# Mutating a minibinder against a bacterial AB hydrolase-1 domain-containing protein

Target sequence: MAHLTRFFSMLVFMILTPCVDAKDNQMTSYTEQNVWQEIQQFLPEKYRLNSTNVPTEEWWDWNGNKLHLDTYRNPHAKIKVILFHGVGTNGRQMSLILGHPLAEKDYETIAVDMPGYGLTQVAATQTIRYEDWVQAGSDLIDAELAKDDRPIVLYGLSAGGMLTYHVASKNKKSKSNRWYDFFRYRV

Starting binder: MKYKFFGMLEIIFVKLPNDEAVVGFPDEEKGEFNIYDTDDPDKPALVIDLKTLELEELYFGELPEELKFAVDAIVEIVKFLAEQEQ

In silico complex, binder last:
């Protein structure tokens, strides 16, 4: 959605590029999609990607699907940042606005394409619900914590922020729900 | 409009393997970003003034060390996003 006000030219580009969704979903790599190269000219120079600083593209097997991850892996980083996109966006957009800038400050970032978005394809016969996004986010936290004990920071933009809240709630193992009510105290 | 960037629901959450957590929220009326220990949600542990990017530590030093690393990342995210406004 148009919550990326800071990147007005990127938003204008997406609005003016109609009906690319089906063709983009057939490609296996963001580096093969011209739109991501073309928008670089509209970004501030410090945020521009080139062949030396594009995210690594990984595939994560989850629940019979292959989910695409844009990553800036850094084993020296003290924490890992998982980025959740919102409705109508994808993980590469999260990499452009936050993943890459954080990687320039030596953070490790992981931007997931949720089922049915970006490069994460689902079969036409599958029904994907919001609860499946919440489960995928929770399982991604568990998969990352299985690799090492570093803290995980979740960030979500727009509807991705609400997803962050629900993912964190679902992932809590202790069944304590004090922070589950936290939203009420903050309203 | 320094705070327009945080006018959307943006939630930052930290997860450790031992189920300890902090959560951050903006307070648009005050122009602050507040970081809470999820076990003590009635008061923030750390407040970031979004106009000055100065920090007010209420009980941050009492948090586990691993949470402090994650809070540092939250502070960097908030600073980066706030700097894009001006």
């Amino acid at each position: 959605m148009a919550h990326l006000t800071r990147f007005f030219s990127m938003l204008v580009f997406m609005i003016l590029t109609p009906c690319v969704d089906a063709k983009d979903n057939q490609m296996t790599s963001y580096t093969e999609q011209n739109v991501w190269q073309e928008i670089q000219q509209f970004l501030p120079e410090k945020y521009r990607l080139n062949s030396t600083n594009v995210p690594t593209e990984e595939w994560w097997d989850w629940n019979g699907n292959k989910l695409h991850l844009d990553t800036y892996r850094n084993p020296h980083a003290k924490i890992k940042v998982i980025l959740f996109h919102g409705v109508g966006t994808n993980g590469r957009q999260m990499s452009l606005i936050l993943g890459h800038p954080l990687a320039e400050k030596d953070y490790e970032t992981i931007a997931v394409d949720m089922p049915g978005y970006g490069l994460t394809q689902v079969a036409a016969t599958q029904t994907i619900r919001y609860e499946d996004w919440v489960q995928a986010g929770s399982d991604l936290i568990d998969a990352e914590l299985a690799k090492d004990d570093r803290p995980i920071v979740l960030y979500g933009l727009s509807a991705g922020g609400m997803l962050t809240y629900h993912v964190a709630s679902k992932n809590k193992k202790s069944k304590s729900n004090r922070w589950y009510d936290f939203f009420r105290y903050r309203v | 409009m320094k705070y327009k960037f945080f006018g959307m629901l943006e939630i930052i959450f930290v997860k450790l393997p031992n189920d300890e957590a902090v959560v951050g929220f903006p307070d648009e009326e005050k122009g602050e970003f507040n970081i809470y220990d999820t076990d003590d949600p009635d008061k923030p542990a750390l407040v970031i003034d979004l106009k000055t990017l100065e920090l007010e530590e209420l009980y941050f030093g009492e948090l586990p060390e691993e949470l402090k690393f994650a809070v540092d990342a939250i502070v960097e995210i908030v600073k980066f996003l706030a700097e894009q406004e001006q």

Every structure and effect described here came from computational prediction, with nothing measured.

## The binder's N-terminal loop and helix

The first candidate carried the binder mutations F5I, M8I and E62D. M8 had grazed target S158, while F5 and E62 had no lasting contact. With these mutations, the binder was predicted to grip the target about as well as before. In a shifted pose, I8 lay against target L157 and hydrogen-bonded to Y155 through its backbone, but binder E10 lost Y155, perhaps cancelling the gain. The starting binder remained the working design.

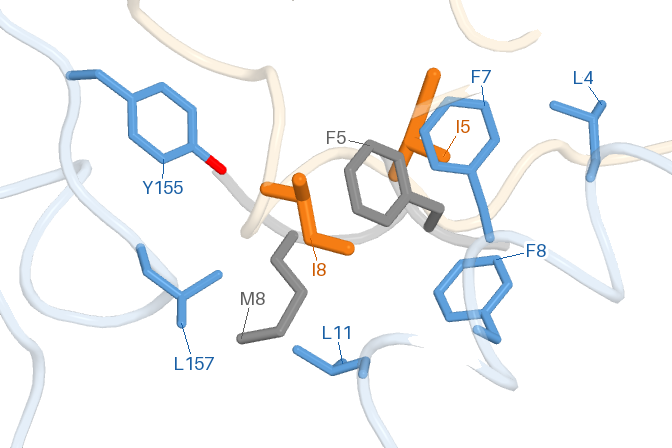
M8I and F5I near target Y155 and L157, with the old binder overlaid on the new pose, old side chains gray, new ones orange and target residues blue. Only one of the repeated predictions is pictured each time, with dashes for its possible hydrogen bonds; only those that persist from model to model count as bonds in the text.

Next came T38E and Q84F. Loop residue T38 had rested on target W179, and helix residue Q84 had packed against and hydrogen-bonded to target Y47. The computed binding call was an improvement, and both mutations entered the working design. The pose moved, and E38 kept W179 while adding a salt bridge to target K172 and a backbone hydrogen bond to S176. F84 retained only the packing on Y47. An acid plausibly suited this lysine-rich target loop, though neither mutation was tested alone.

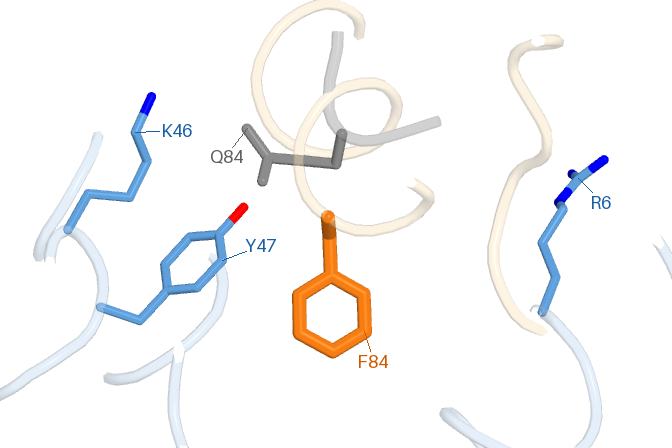
Q84F beside target R6, K46 and Y47.

L9K and F84V replaced a leucine with no stable contact and the phenylalanine lying on target Y47. From what the model said, they likely had no real effect on binding, and neither was kept. K9 reached target M162, and V84 settled against target L4 and F7, suggesting that position 84 could use different hydrophobic partners.

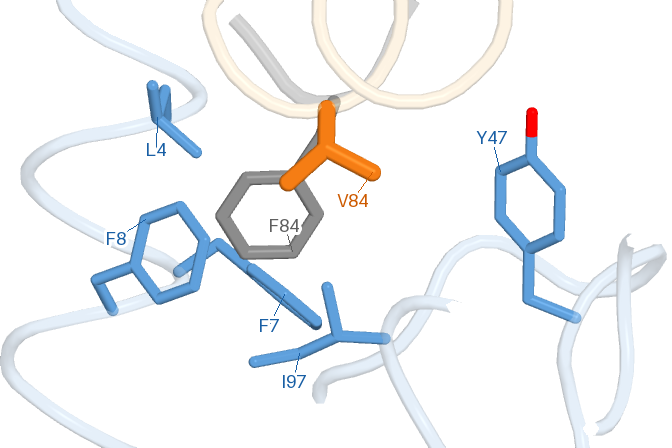
F84V among target L4, F7, F8, Y47 and I97.

The following candidate combined F6D and I77V. F6 had only brushed target S158, whereas I77 had sat against target L98, L102 and Y155. In silico, the pair lowered affinity sharply and was dropped. D6 found no steady partner, and the shorter V77 no longer reached L98. Looser hydrophobic packing or the new charge could have been responsible.

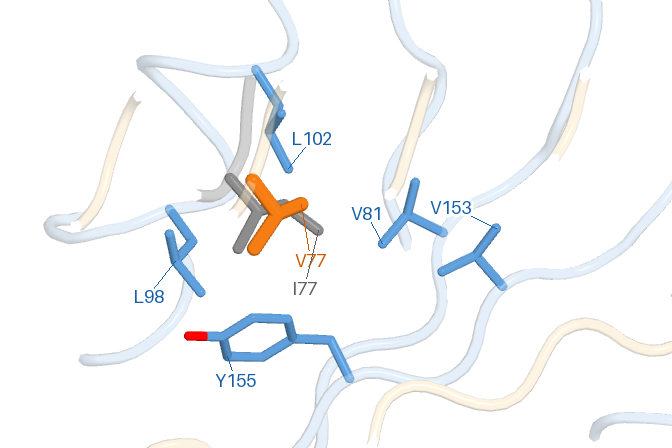
I77V facing target L98, L102 and Y155.

## The binder's strands and their surroundings

K15V and E20I both exchanged a charge for a branched hydrophobic side chain. K15 had paired its backbone with target I152 and hydrogen-bonded to N171, and E20 had skimmed target K172. With both mutations, the binder gripped better in the prediction, and this became the working design. V15 preserved the strand pairing and packed against target L154, while I20 met target A168 and W179. Covering these nonpolar residues probably outweighed the contacts binder D19 lost with target K172 and K173.

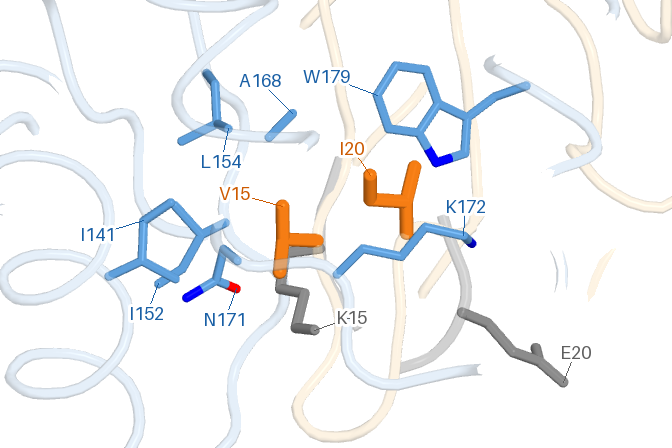
K15V and E20I with target I152, L154, A168 and W179.

Y36R, E38L and E83K were tried together. Y36 had leaned on target F182, and E38 on target R178 and W179. E83 had formed a salt bridge with target K46, a hydrogen bond with Y47 and a backbone hydrogen bond with R6. Binding was computed to be much weaker, so the working design stood. The binder repositioned, leaving R36 and K83 without steady partners and L38 on target Y165. Adding positive charge near basic target residues may have contributed.

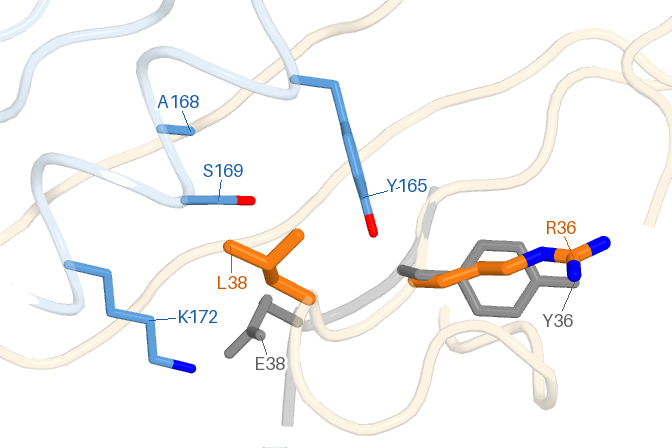
E38L and Y36R near target Y165, A168 and K172, with the old binder overlaid on the new pose.

Another candidate carried D39E and E85M. D39 had held target R178 by a salt bridge and a backbone hydrogen bond, and E85 had no regular partner. According to the model, binding was likely unaffected, and the pair was set aside. E39 kept only the backbone bond and M85 stayed free, so that salt bridge appeared dispensable.

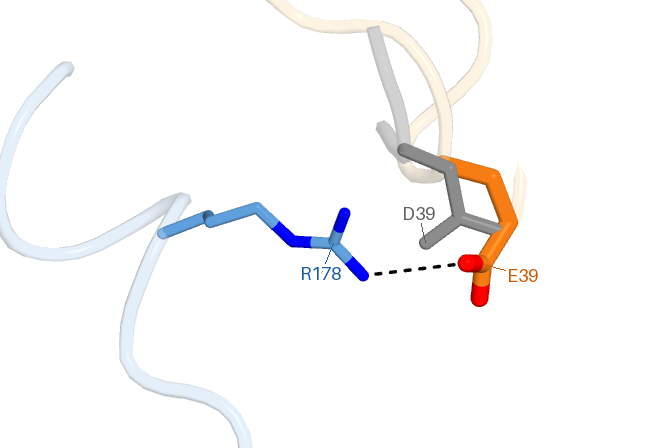
D39E beside target R178.

E66D and E83D each shortened an acid in the helix. E66 had touched target P151, and E83 had engaged target R6, K46 and Y47. In silico, affinity fell steeply, and neither mutation was retained. Yet D66 still touched P151, and D83 kept its bonds to K46 and Y47, losing R6. Binder M8 also lost its backbone bond to target Y155, but the contacts did not clearly explain so large a drop.

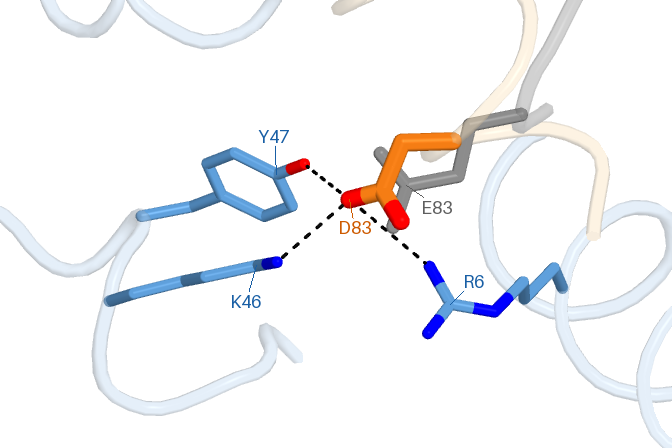
E83D with target R6, K46 and Y47.

F13Y and Y36W altered two aromatic residues. F13 had paired its backbone with target L154 and nestled among L154, T164, Y165, A168, W179 and F183, while Y36 had rested on target F182. With these mutations, the modelled grip was far worse, and the candidate was discarded. In a changed pose, Y13 lost W179 and F183, and W36 merely grazed F183. The added hydroxyl may have fitted this largely nonpolar pocket poorly, although Y36W could equally have been the cause.

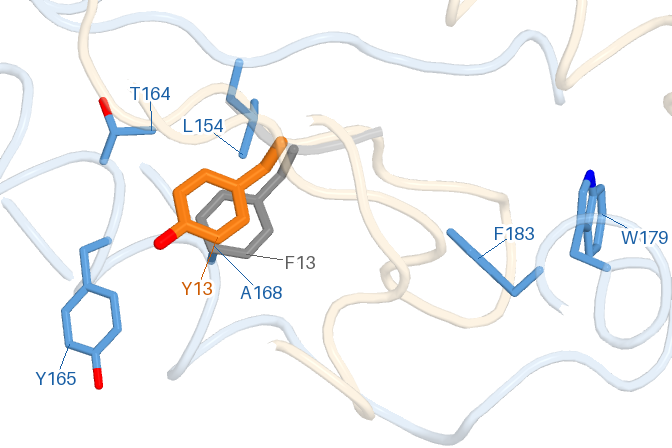
F13Y among target L154, T164, Y165, A168, W179 and F183.

V23Y and A82Y introduced bulky rings. Strand residue V23 had packed against target W179 and F183, and A82 had just reached target R6. The predicted call was a large weakening, leaving the working design unchanged. Y23 lay on target Y165 instead, Y82 had no lasting contact, and binder M8 lost target Y155 and L157. A tyrosine may have been too large for the valine's place, displacing the binder.

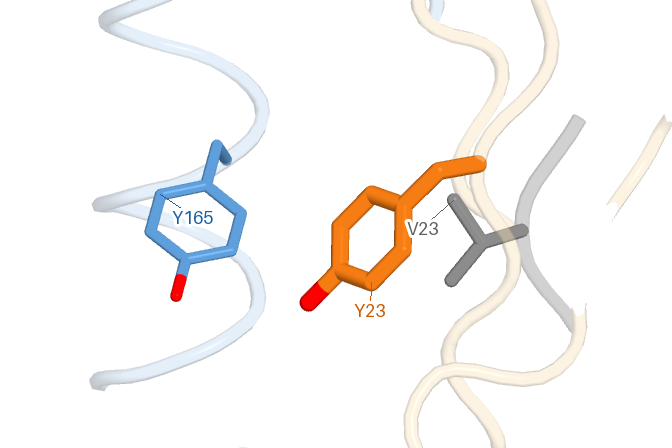
V23Y near target Y165, with the old binder overlaid on the new pose.

## The edges of the binder's sheet and helix

I11T and F69R made two hydrophobic positions polar. I11 had contacted target F183, and F69 target K78. The model indicated that binding likely stayed about level, and the mutations were not adopted. T11 only brushed target T164, while R69 lay along target K78 and I79. Arginine's long aliphatic stem may have stood in for the ring.

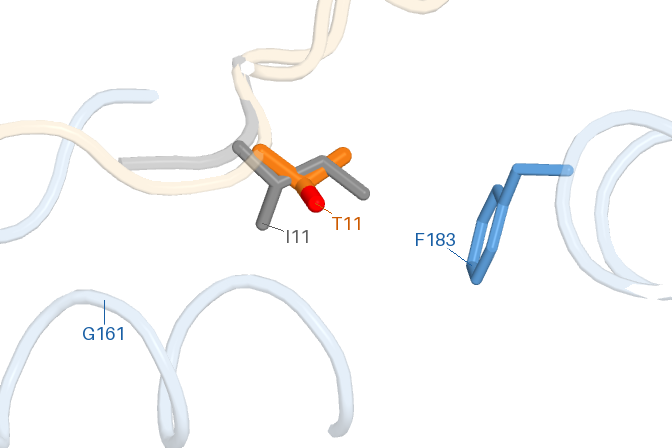
I11T near target G161 and F183.

The next candidate held N18F, F25Y and E83L. N18 had skirted target K173 and S174, F25 had packed on target F182 and F183, and E83 had bonded to target R6, K46 and Y47. In silico, affinity dropped heavily, and all three were rejected. As the pose shifted, F18 met target P151, Y25 barely reached R186, and L83 touched Y47 without any polar bonds. Losing either the aromatic packing or the salt bridge could have mattered.

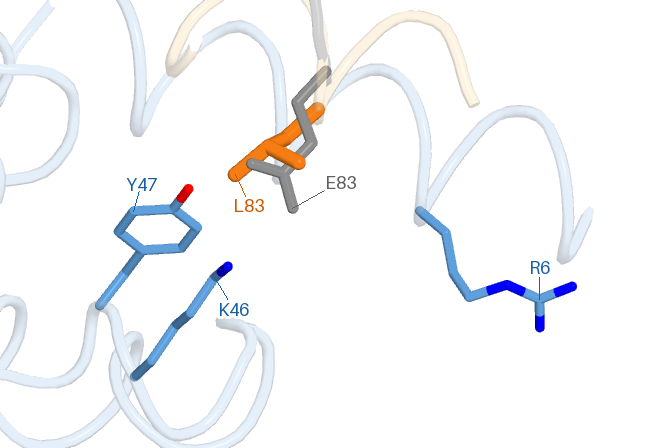
E83L beside target R6, K46 and Y47.

M8L and F25V followed. M8 had lain against target M10 and L157, with a backbone bond to Y155, and F25 had covered target F182 and F183. With this pair, the binder was expected to grip about the same, so the working design stayed. L8 kept just the backbone bond, and V25 kept F182. A smaller nonpolar side chain seemed sufficient at position 25.

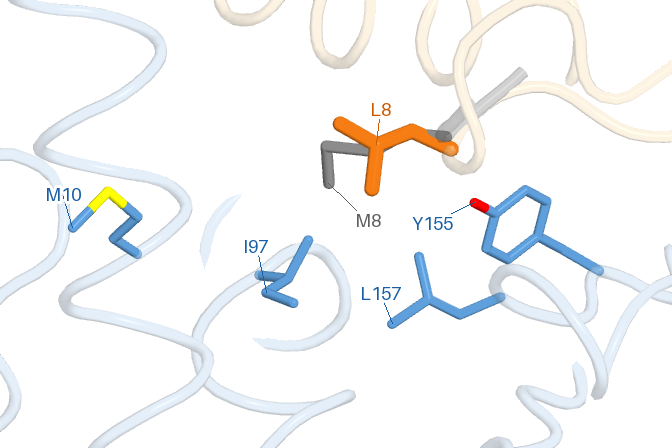
M8L near target M10, I97, Y155 and L157.

F13W, P17E and D19G came as a set. F13 had occupied the pocket between target L154 and W179, and P17 had rested on target L145 and D149. D19 had made a salt bridge with target K172 and a hydrogen bond with S174. The computed call was stronger binding, and all three were carried forward. In the adjusted pose, W13 kept the strand pairing and packed against target L154, Y165, A168 and W179, while E17 and G19 barely met the target. The larger ring may have filled the pocket well, or glycine may have eased the turn, but their effects could not be separated.

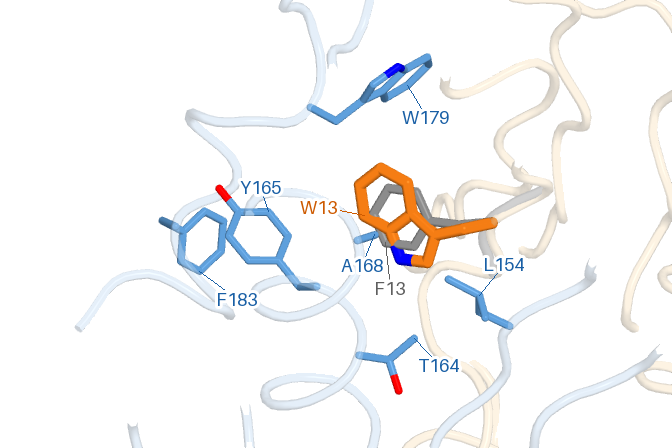
F13W among target L154, T164, Y165, A168, W179 and F183.

## The helix face and the loop before the first strand

A73F and E83Q both changed the helix. A73 had sat against target I79 and Y107, and E83 had bonded to target K46 and Y47. From what the model said, binding was likely greatly diminished, and the pair was not kept. F73 additionally reached target V81 and V153, but the pose moved and Q83 only grazed Y47. The ring may have wedged the helix out of place, and the neutral amide could not form the salt bridge.

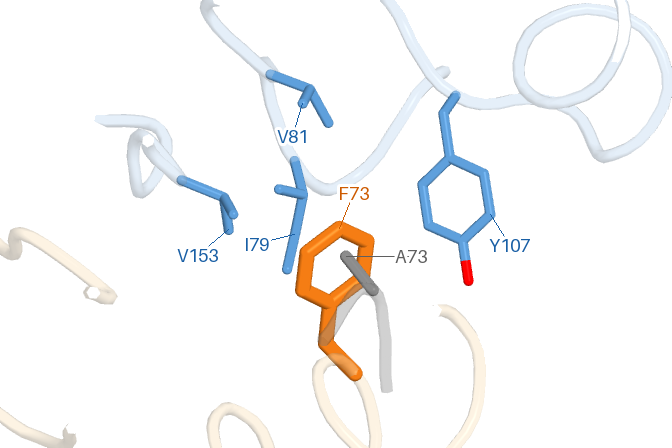
A73F against target I79, V81, Y107 and V153.

F6L and L9N replaced loop residues whose backbones had both hydrogen-bonded to target R184. In silico, they lowered affinity, and the working design was retained. The pose changed and both bonds vanished, leaving L6 without a steady contact and N9 skimming target S158, G161, M162 and R186. Since the lost bonds came from the backbone, the side chains probably acted through the loop's shape.

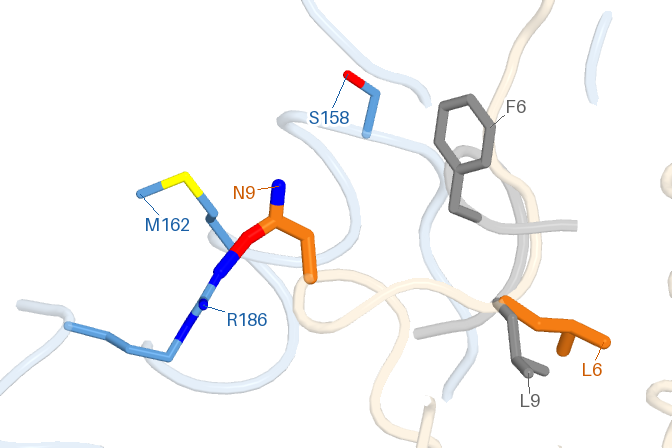
L9N and F6L near target S158, M162 and R186, with the old binder overlaid on the new pose.

E10V was paired with F25Y. E10 had formed a salt bridge with target R184, hydrogen-bonded to Y185 and the S158 backbone, and packed against S158 and G161. F25 had rested on target W179 and F182. With these mutations, the predicted grip was much poorer, and they were dropped. In a shifted pose, V10 only brushed target Y155 and L157, while Y25 packed on F182 and F183. Valine could not replace the acid's polar network, a plausible cause, though F25Y had also appeared in an earlier large predicted loss.

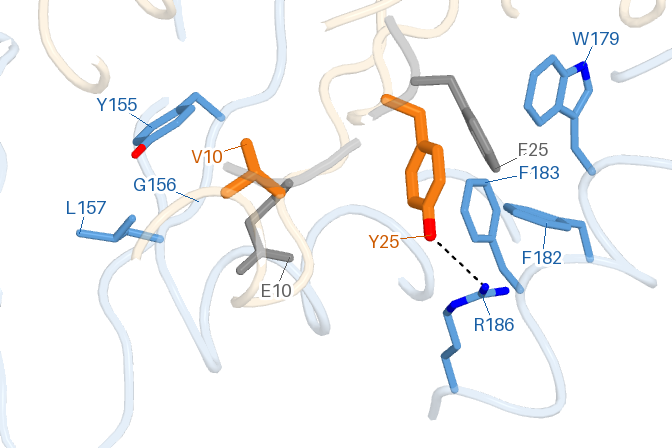
E10V and F25Y with target Y155, L157, W179, F182 and F183.

## The whole interface

The best design carried F13W, K15V, P17E, D19G, E20I, T38E and Q84F. It was predicted to bind far better than the starting binder, with a confidently modelled interface.

Final binder: MKYKFFGMLEIIWVVLENGIAVVGFPDEEKGEFNIYDEDDPDKPALVIDLKTLELEELYFGELPEELKFAVDAIVEIVKFLAEFEQ

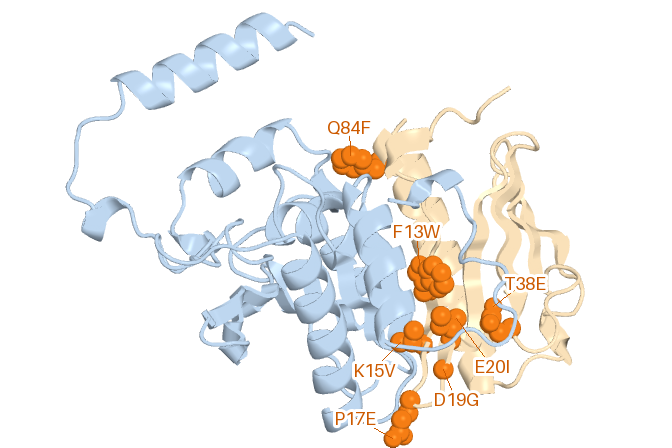
The whole final complex, with the target pale blue, the binder pale orange and side chains that differ from the start as orange spheres.

The predictions favored a binder strand paired with target I152 and L154, carrying tryptophan or phenylalanine at position 13 and a small hydrophobic residue at 15. Nonpolar binder residues at 23 and 25, together with Y36, covered the area around target W179 and F182, and I20 ended up along target K172 to S174. On the helix, the favored face had a small A73 against target I79 and Y107, with hydrophobic I77, F80 and L81 around target L98 and L102.

Glutamates were favored at binder position 10 for target R184 and Y185, at 38 for the loop from target S174 to W179, and at 83 for target K46 and Y47. Every candidate that replaced E83, even with aspartate, had much weaker predicted binding.

The predictions also argued against tyrosine at binder positions 13, 23 or 25, a bulky residue at 73, a shorter one at 77, and replacing F6 or Y36. Each of these changes came with other mutations, so the individual warnings remained inferences.